# Minibinder design against a betaproteobacterial methylated-DNA--protein-cysteine methyltransferase

Target sequence: MSSALPPLPMTDDSVFTPIPTRWDAVLDLPFGRLGLRCTTERVLALEYLPASTPAQAPASALGREVQAQLQAYCHDPDHRFDLPLDDVGTIFQRRVWALLRAIPRGRTLRYGEAAAQLGSAARAVGQACAANPFAPVVPCHRIVARAGLGGFAHSTDAQGELLRIKRWLLQHEGAMA

Starting binder, 63 residues: NEELLEYYEREIEELRELLEILKEKYKGGDPEDRIFEFRLRNKILFEIDEYKEDYEEEKEKQQ

Backbone model:
């Protein structure tokens, strides 16, 4: 039984648009590098970036406020973000992202639990999480798969930078030892 | 049901192999290539999590 390569989210052009991404800041935070795009009034994107991405200080007042709140969160996991996030995403994506923001610090939901609350399926929740434009302010790290697969829990991907970021956030929040 | 658990395990293993292939393909790439790989890796990791959830749900049915 062979499997094809997994379907990429190819109908979403964000992954396969090769134009250079310009950042208004690249923040150096305890969990890693975070790219910021913003206007003077709105946060357009917060995106985890590879550690190799050169840091870039914010040049705008909103950018400095974003940095300050993220630094405050990294110091105190109970910090509540108060940032003017852009109004984007499909109706369903926004429902998923609102559910994520409702998960208290120190708690997590499984994909199936989140899907049940939304009247949907785990796959649709996962796709909306992957499309989250404001990590970690919209905390997709709080949706987790069960850790009941011994070999899978010790896989090579557990050493990857993105999973290290997720672990840092969950440990920081007290959701994970 | 054993066949379904093995299917999920195989799907997860294949996705992890894809992650390694992407890592090698974009190793030493310019900054845009590394950011592209990071975005793609993030989406694949969520798909792995979906299969892990399916595996665990199926395993619970056997309990």
């Amino acid at each position: 039984m062979s499997s094809a390569l997994p379907p990429l989210p190819m109908t979403d052009d964000s992954v396969f648009t090769p134009i250079p991404t310009r950042w208004d800041a690249v923040l150096d935070l305890p969990f890693g590098r975070l790219g910021l795009r913003c206007t003077t009034e709105r946060v357009l994107a917060l995106e985890y970036l590879p550690a190799s991405t050169p840091a870039q200080a914010p040049a705008s007042a909103l950018g400095r406020e974003v940095q300050a709140q993220l630094q405050a969160y990294c110091h105190d996991p109970d910090h509540r973000f108060d940032l003017p996030l852009d109004d984007v995403g499909t109706i369903f994506q926004r429902r998923v992202w609102a559910l994520l923001r409702a998960i208290p610090r120190g708690r997590t939901l499984r994909y199936g639990e989140a899907a049940a609350q939304l009247g949907s399926a785990a796959r649709a929740v996962g796709q909306a999480c992957a499309a989250n434009p404001f990590a970690p302010v919209v905390p997709c790290h709080r949706i987790v798969a069960r850790a009941g697969l011994g070999g899978f829990a010790h896989s090579t991907d557990a050493q990857g930078e993105l999973l290290r970021i997720k672990r840092w956030l969950l440990q920081h929040e007290g959701a994970m030892a | 049901n054993e066949e379904l658990l093995e299917y999920y395990e195989r799907e997860i293993e294949e996705l992890r192999e894809l992650l390694e292939i992407l890592k090698e393909k974009y190793k030493g790439g310019d900054p845009e290539d590394r950011i592209f790989e990071f975005r793609l890796r993030n989406k694949i990791l969520f798909e792995i999590d979906e299969y892990k959830e399916d595996y665990e749900e199926e395993k619970e049915k056997q309990q």

The target is a DNA repair protein from Betaproteobacteria, methylated-DNA--protein-cysteine methyltransferase. The binder meets it mainly through helix 2. The early turns of this helix lie against target Val15, Phe16 and the stretch from Glu47 to Ser52. The middle crosses target Leu162, Tyr111 and the residues from Arg123 to Ala130, and the C-terminal end reaches target Arg110, Arg146 and Leu149. From helix 1, binder Arg16 forms a salt bridge with target Asp157.

All structures and binding effects here are predicted by computation, not measured at the bench. Each candidate is made from the reference, meaning the best design so far, and compared with it. The starting binder is the first reference.

## The two ends of helix 2 and the Val15 patch

The first candidate, Phe36Trp, leaves predicted affinity about the same. Binder Phe36, early in helix 2, rests against target Val15 and Phe16, while the larger tryptophan lies against Ile19 and Thr21. Nearby binder residues pick up contacts with target Pro20 and Thr21, and the far end of the helix loses contacts with Ala145 and Leu149. This looks like an even exchange, and the reference keeps Phe36.

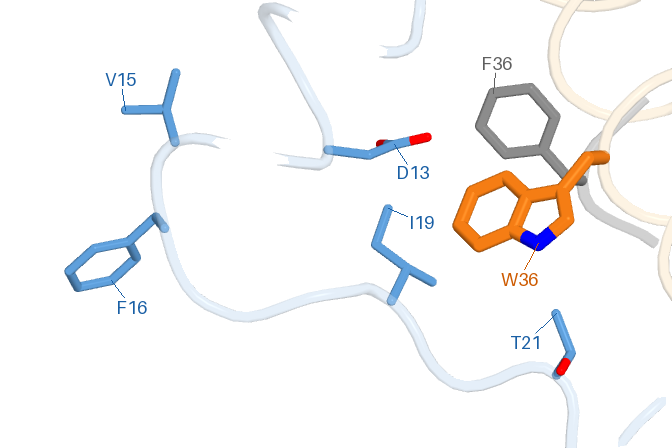
Phe36Trp, with the old side chain in gray, the new one in orange, and target Asp13, Val15, Phe16, Ile19 and Thr21 in blue. Only one of the repeated predictions is pictured each time, with dashes for its possible hydrogen bonds; the text follows the consensus of the predictions, so the two can differ.

With Tyr55Val, predicted affinity decreases. Binder Tyr55 leans on target Leu149 near the end of helix 2, and the valine variant cannot be placed reliably on the target. Valine is shorter and, being branched at the beta carbon, is a modest helix former, so lost reach or a less stable helix could be responsible. Tyr55 stays.

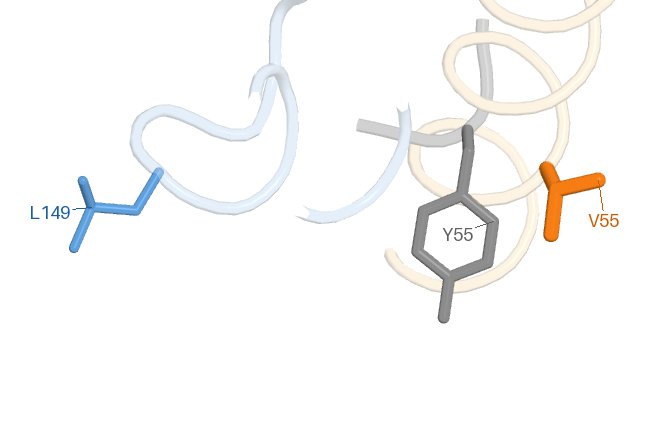
Tyr55Val beside target Leu149.

Arg39Asn brings a large predicted loss. In the reference, binder Arg39 forms a salt bridge with target Glu47 and a hydrogen bond with Thr21. There is no dependable model of the variant complex, but a short, neutral asparagine cannot supply that charge pair and probably cannot span the same distance. The edit is dropped.

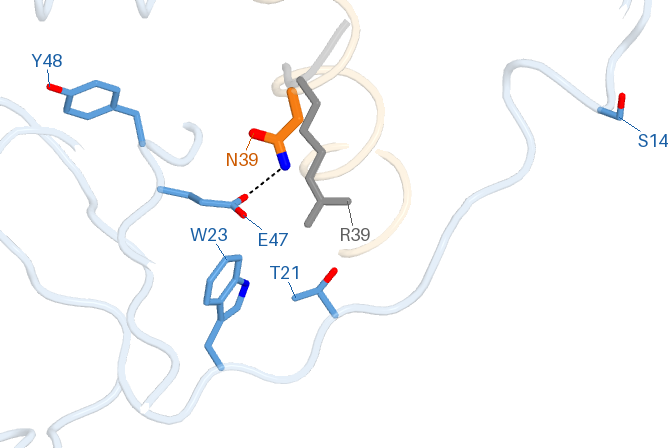
Arg39Asn with target Ser14, Thr21, Trp23, Glu47 and Tyr48.

Glu60Pro is predicted to destabilize the complex. Binder Glu60, close to the C-terminus, pairs with target Arg146, and how the variant docks is uncertain. Proline removes the negative charge and also lacks the backbone NH needed for helical hydrogen bonding. Either could account for the result, and the glutamate is retained.

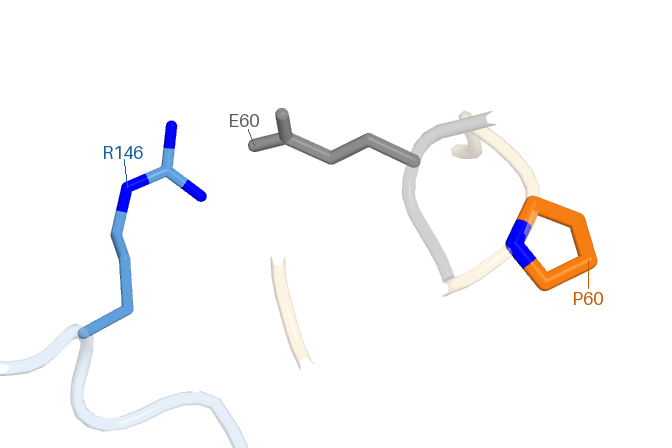
Glu60Pro near target Arg146, with the variant superimposed on the earlier design's pose.

Predicted affinity is lower for Lys43Ala. The long side chain of binder Lys43 lies against target Val15, an example of lysine using its methylene groups as a nonpolar surface. Trimming it to a methyl group plausibly gives up that contact, although the variant's placement is too doubtful to confirm this. The starting binder remains the reference.

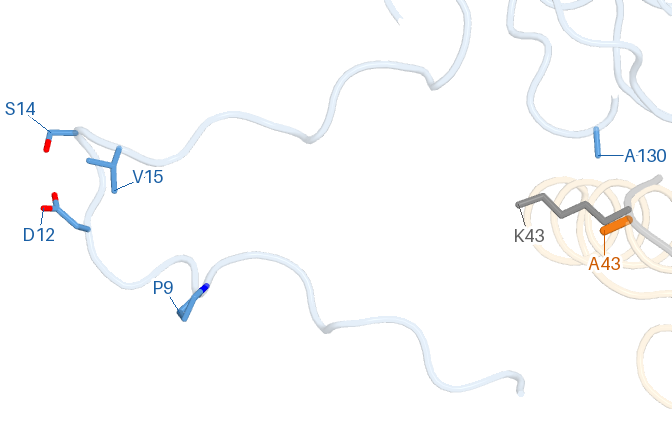
Lys43Ala among target Pro9, Asp12, Ser14, Val15 and Ala130.

## The start of helix 2 and the loop around Ser52

Pro31Gln gives a predicted gain. Binder Pro31 has no persistent contact with the target, and the glutamine only grazes target Thr53 and Pro54. The binder also repositions: its Glu32 meets target Thr21 and its Arg39 hydrogen bonds to the backbone of Pro20, while its Phe36 and Tyr55 leave target Phe16 and Leu149. The benefit may come from this altered seating more than from the glutamine's own contacts. This candidate becomes the reference.

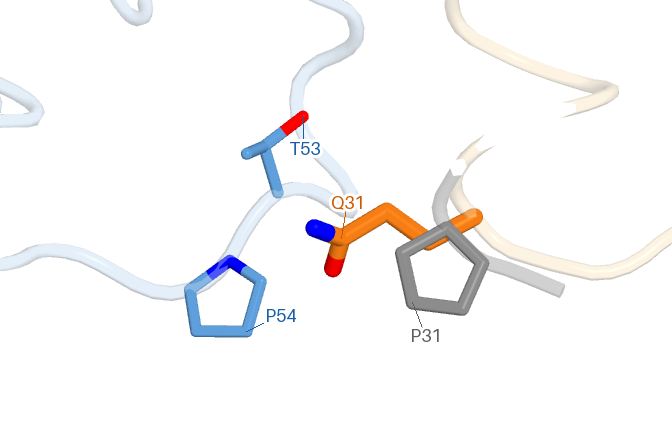
Pro31Gln next to target Thr53 and Pro54.

Ile35Trp lowers predicted affinity sharply. Binder Ile35 fits against target Thr21 and Leu49, whereas the tryptophan variant has no well-defined position on the target. A likely reading is that the space suits a compact aliphatic group and cannot take an indole ring. Ile35 is kept.

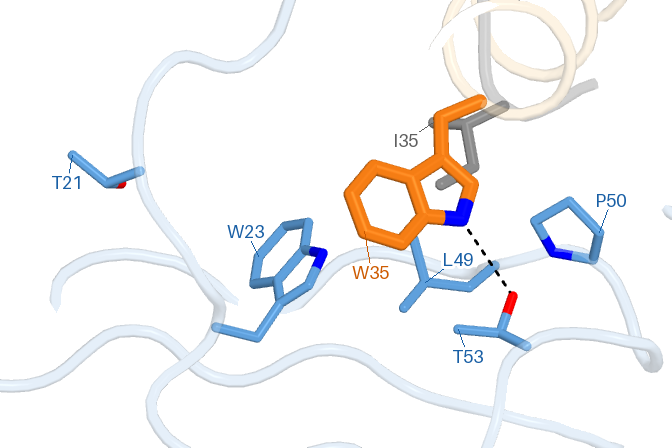
Ile35Trp with target Thr21, Trp23, Leu49, Pro50 and Thr53.

Phe36Val results in a predicted loss. In the current reference binder Phe36 touches target Pro9, but valine finds no lasting partner. Farther along, binder Phe46 loses target Cys140 and binder Glu53 loses its salt bridge with Arg110; new contacts from binder Leu15 and Gln31 evidently do not compensate. Since tryptophan is tolerated in the starting binder, position 36 seems to need a side chain large enough to reach the target. Phenylalanine stays.

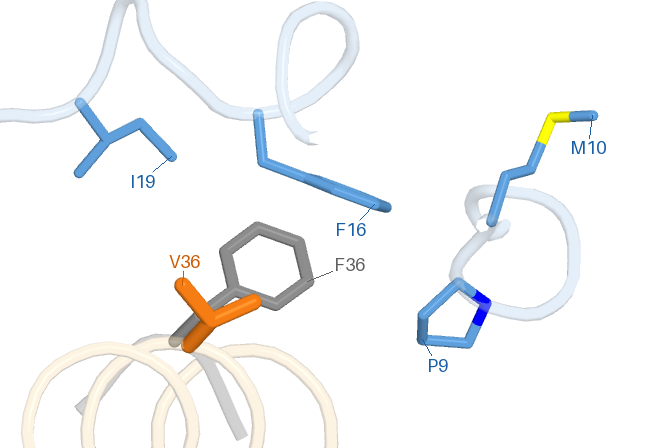
Phe36Val facing target Pro9, Met10, Phe16 and Ile19.

For Arg34Asn, predicted affinity decreases. Binder Arg34 hydrogen bonds to target Ser52, while asparagine only skims Pro50 and Ser52. The middle of the helix loosens too, with binder Leu45 parting from target Leu162 and binder Phe46 from Tyr111 and Cys140, although binder Asp54 gains a salt bridge with target Arg123. Asparagine's short reach or low helix propensity may be the cause, and the edit is not carried forward.

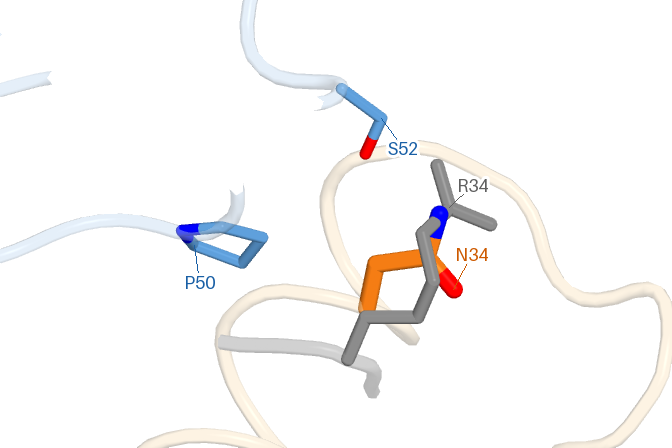
Arg34Asn alongside target Pro50 and Ser52.

## The middle of helix 2 against Tyr111

Phe46Met is predicted to destabilize the complex strongly. The ring of binder Phe46 nestles among target Tyr111, Cys129, Ala130 and Cys140. Methionine holds on to Cys129 and Ala130 only, the binder moves, and its Leu45 loses target Leu162. Hydrophobicity alone appears insufficient here: a broad, rigid ring probably fills the site in a way that a flexible chain cannot. The reference retains Phe46.

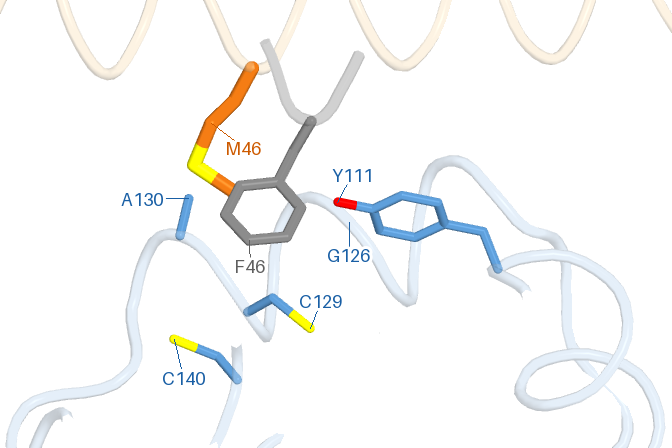
Phe46Met amid target Tyr111, Gly126, Cys129, Ala130 and Cys140.

Glu50Asp produces a large predicted loss. In the reference, binder Glu50 lies along target Arg123 and Gly126, forms a salt bridge with the arginine and hydrogen bonds to the backbone of Gln127. Aspartate has the same charge but is one methylene shorter. In a displaced pose it still touches Arg123 but makes neither polar interaction, which suggests a carboxylate held at the interface without adequate partners. The edit is set aside.

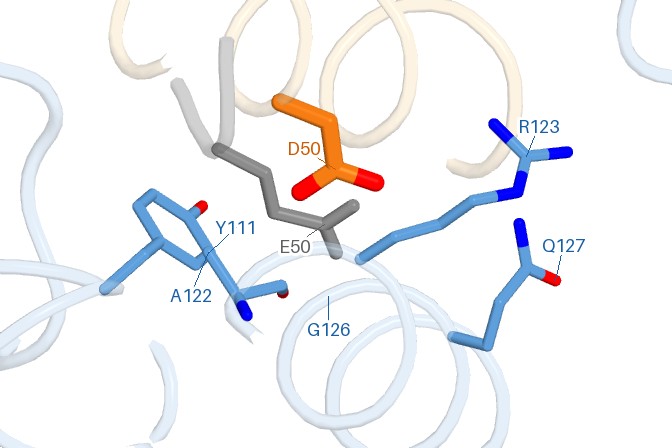
Glu50Asp with target Tyr111, Ala122, Arg123, Gly126 and Gln127.

## Helix 1 and the rim near Ser52 and Leu162

Tyr7Phe makes no appreciable difference to predicted affinity. Binder position 7 is in helix 1, and neither ring stays in contact with the target. The modelled pose moves, but the deleted hydroxyl has no target partner to lose, so a neutral result is reasonable. Tyr7 remains.

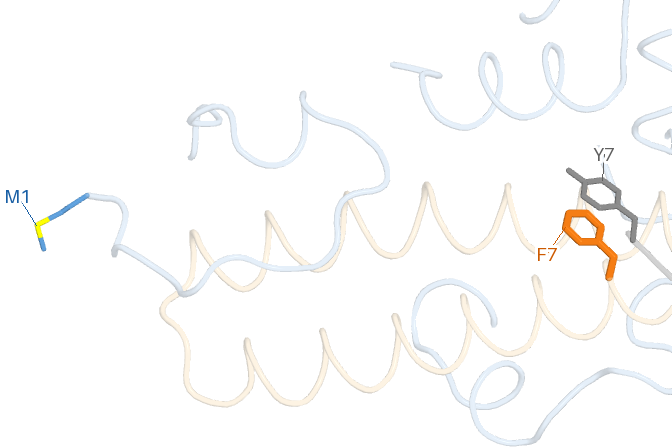
Tyr7Phe shown with target Met1.

Predicted affinity holds level with Arg34Gln. Glutamine preserves the hydrogen bond to target Ser52, and binder Tyr55 regains its contact with target Leu149. The positive charge at position 34 therefore seems dispensable, and an amide one methylene longer than asparagine is adequate. The reference is unchanged.

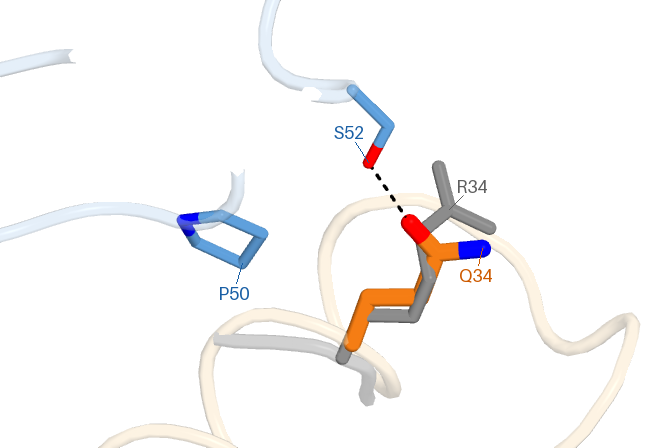
Arg34Gln near target Pro50 and Ser52.

Arg41Glu is predicted to stabilize the complex. Both the old and the new side chain, in helix 2, rest on target Leu162. The binder settles differently and its Glu32 loses contact with target Thr21, so the contacts do not explain the gain. Reversing the charge might improve longer-range electrostatics, but that is conjecture. The new reference carries Gln31 and Glu41.

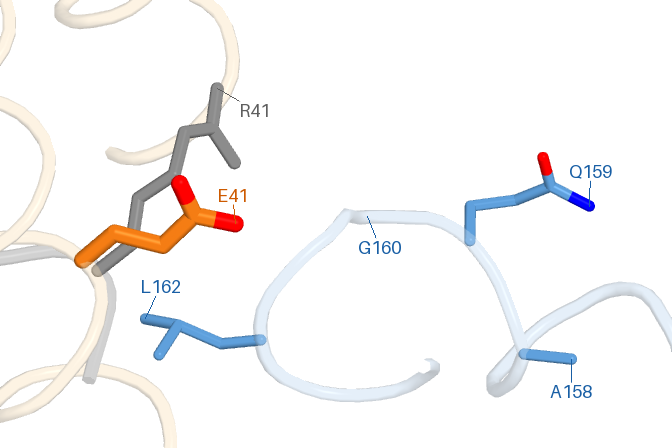
Arg41Glu beside target Ala158, Gln159, Gly160 and Leu162.

Arg34Lys is roughly neutral for predicted affinity. Lysine gives up the hydrogen bond and merely brushes target Pro50 and Ser52, while binder Gln31 gains packing and a hydrogen bond with target Thr53. The Ser52 bond thus appears replaceable. Arginine, glutamine and lysine are all longer and better suited to a helix than asparagine, which may be what matters here. Arg34 stays in the reference.

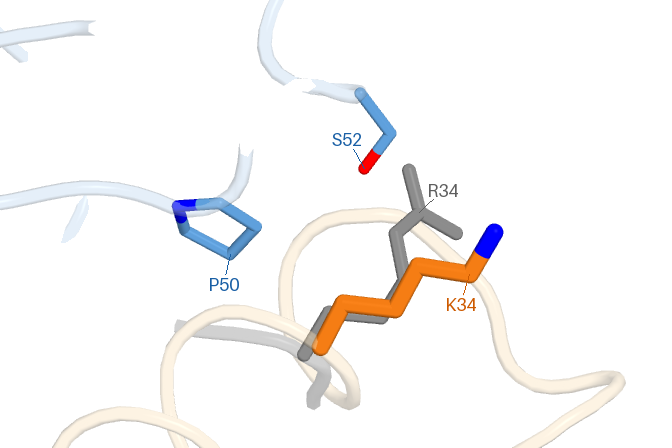
Arg34Lys with target Pro50 and Ser52.

## The surface between Tyr111 and Arg123

With Glu50Val, predicted affinity increases. The binder gives up the glutamate's salt bridge with target Arg123 and its hydrogen bond to the Gln127 backbone, and valine instead tucks against Tyr111, Ala122 and Arg123. The pose adjusts, bringing binder Glu32 and Ile35 onto target Ile19 and binder Arg16 against Asp157. Meanwhile binder Ile35 leaves target Thr21, and binder Arg39 leaves Ile19 and Pro20.

One interpretation covers all the residues tried at position 50. Taking a carboxylate out of water has a cost, which glutamate offsets through polar contacts and aspartate does not. Valine avoids that cost and covers nonpolar surface. The edit is kept.

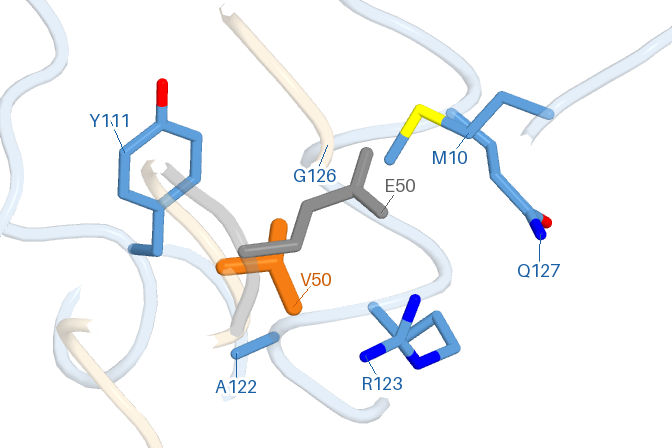
Glu50Val among target Met10, Tyr111, Ala122, Arg123, Gly126 and Gln127.

## The whole interface

The best design combines Pro31Gln, Arg41Glu and Glu50Val. Its predicted affinity is much higher than that of the starting binder, and its interface is modelled with confidence.

Final binder sequence: NEELLEYYEREIEELRELLEILKEKYKGGDQEDRIFEFRLENKILFEIDVYKEDYEEEKEKQQ

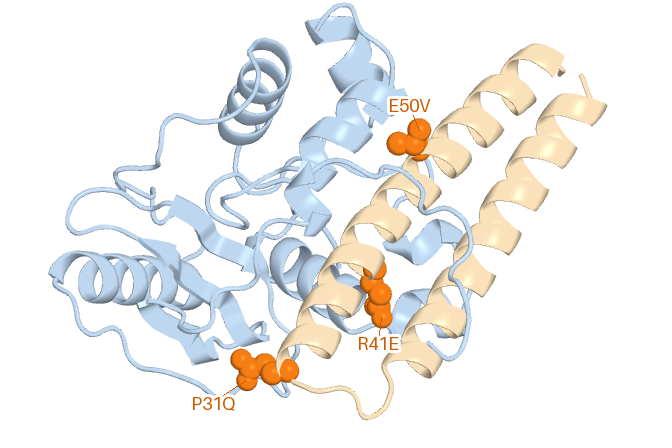
The final complex, with the target in pale blue, the binder in pale orange and the side chains of Gln31, Glu41 and Val50 as orange spheres.

The predictions favor a long helix with a nonpolar face matched closely to the target's shape. That means an aromatic ring at binder position 46 beside target Tyr111, a small hydrophobic residue at 50, a compact aliphatic one at 35 and a large one at 36. Binder Phe38 and Leu45 also cover target Leu162 in the model, though no candidate tests them.

Around this face, the predictions favor charged side chains long enough to reach their partners: binder Arg39 for target Glu47, binder Lys43 for target Val15 and, in the final model, Asp12, and binder Glu60 for target Arg146. Binder Asp49 and Glu53, also untested, pair with target Lys166 and Arg110. At the margins, glutamine is preferred to proline at 31 and glutamate to arginine at 41, while 34 accepts several long polar residues.

The edits to avoid, by these predictions, are added bulk at 35, a flexible chain in place of the ring at 46, aspartate at 50, proline at 60, and short side chains at 34, 36, 39, 43 or 55.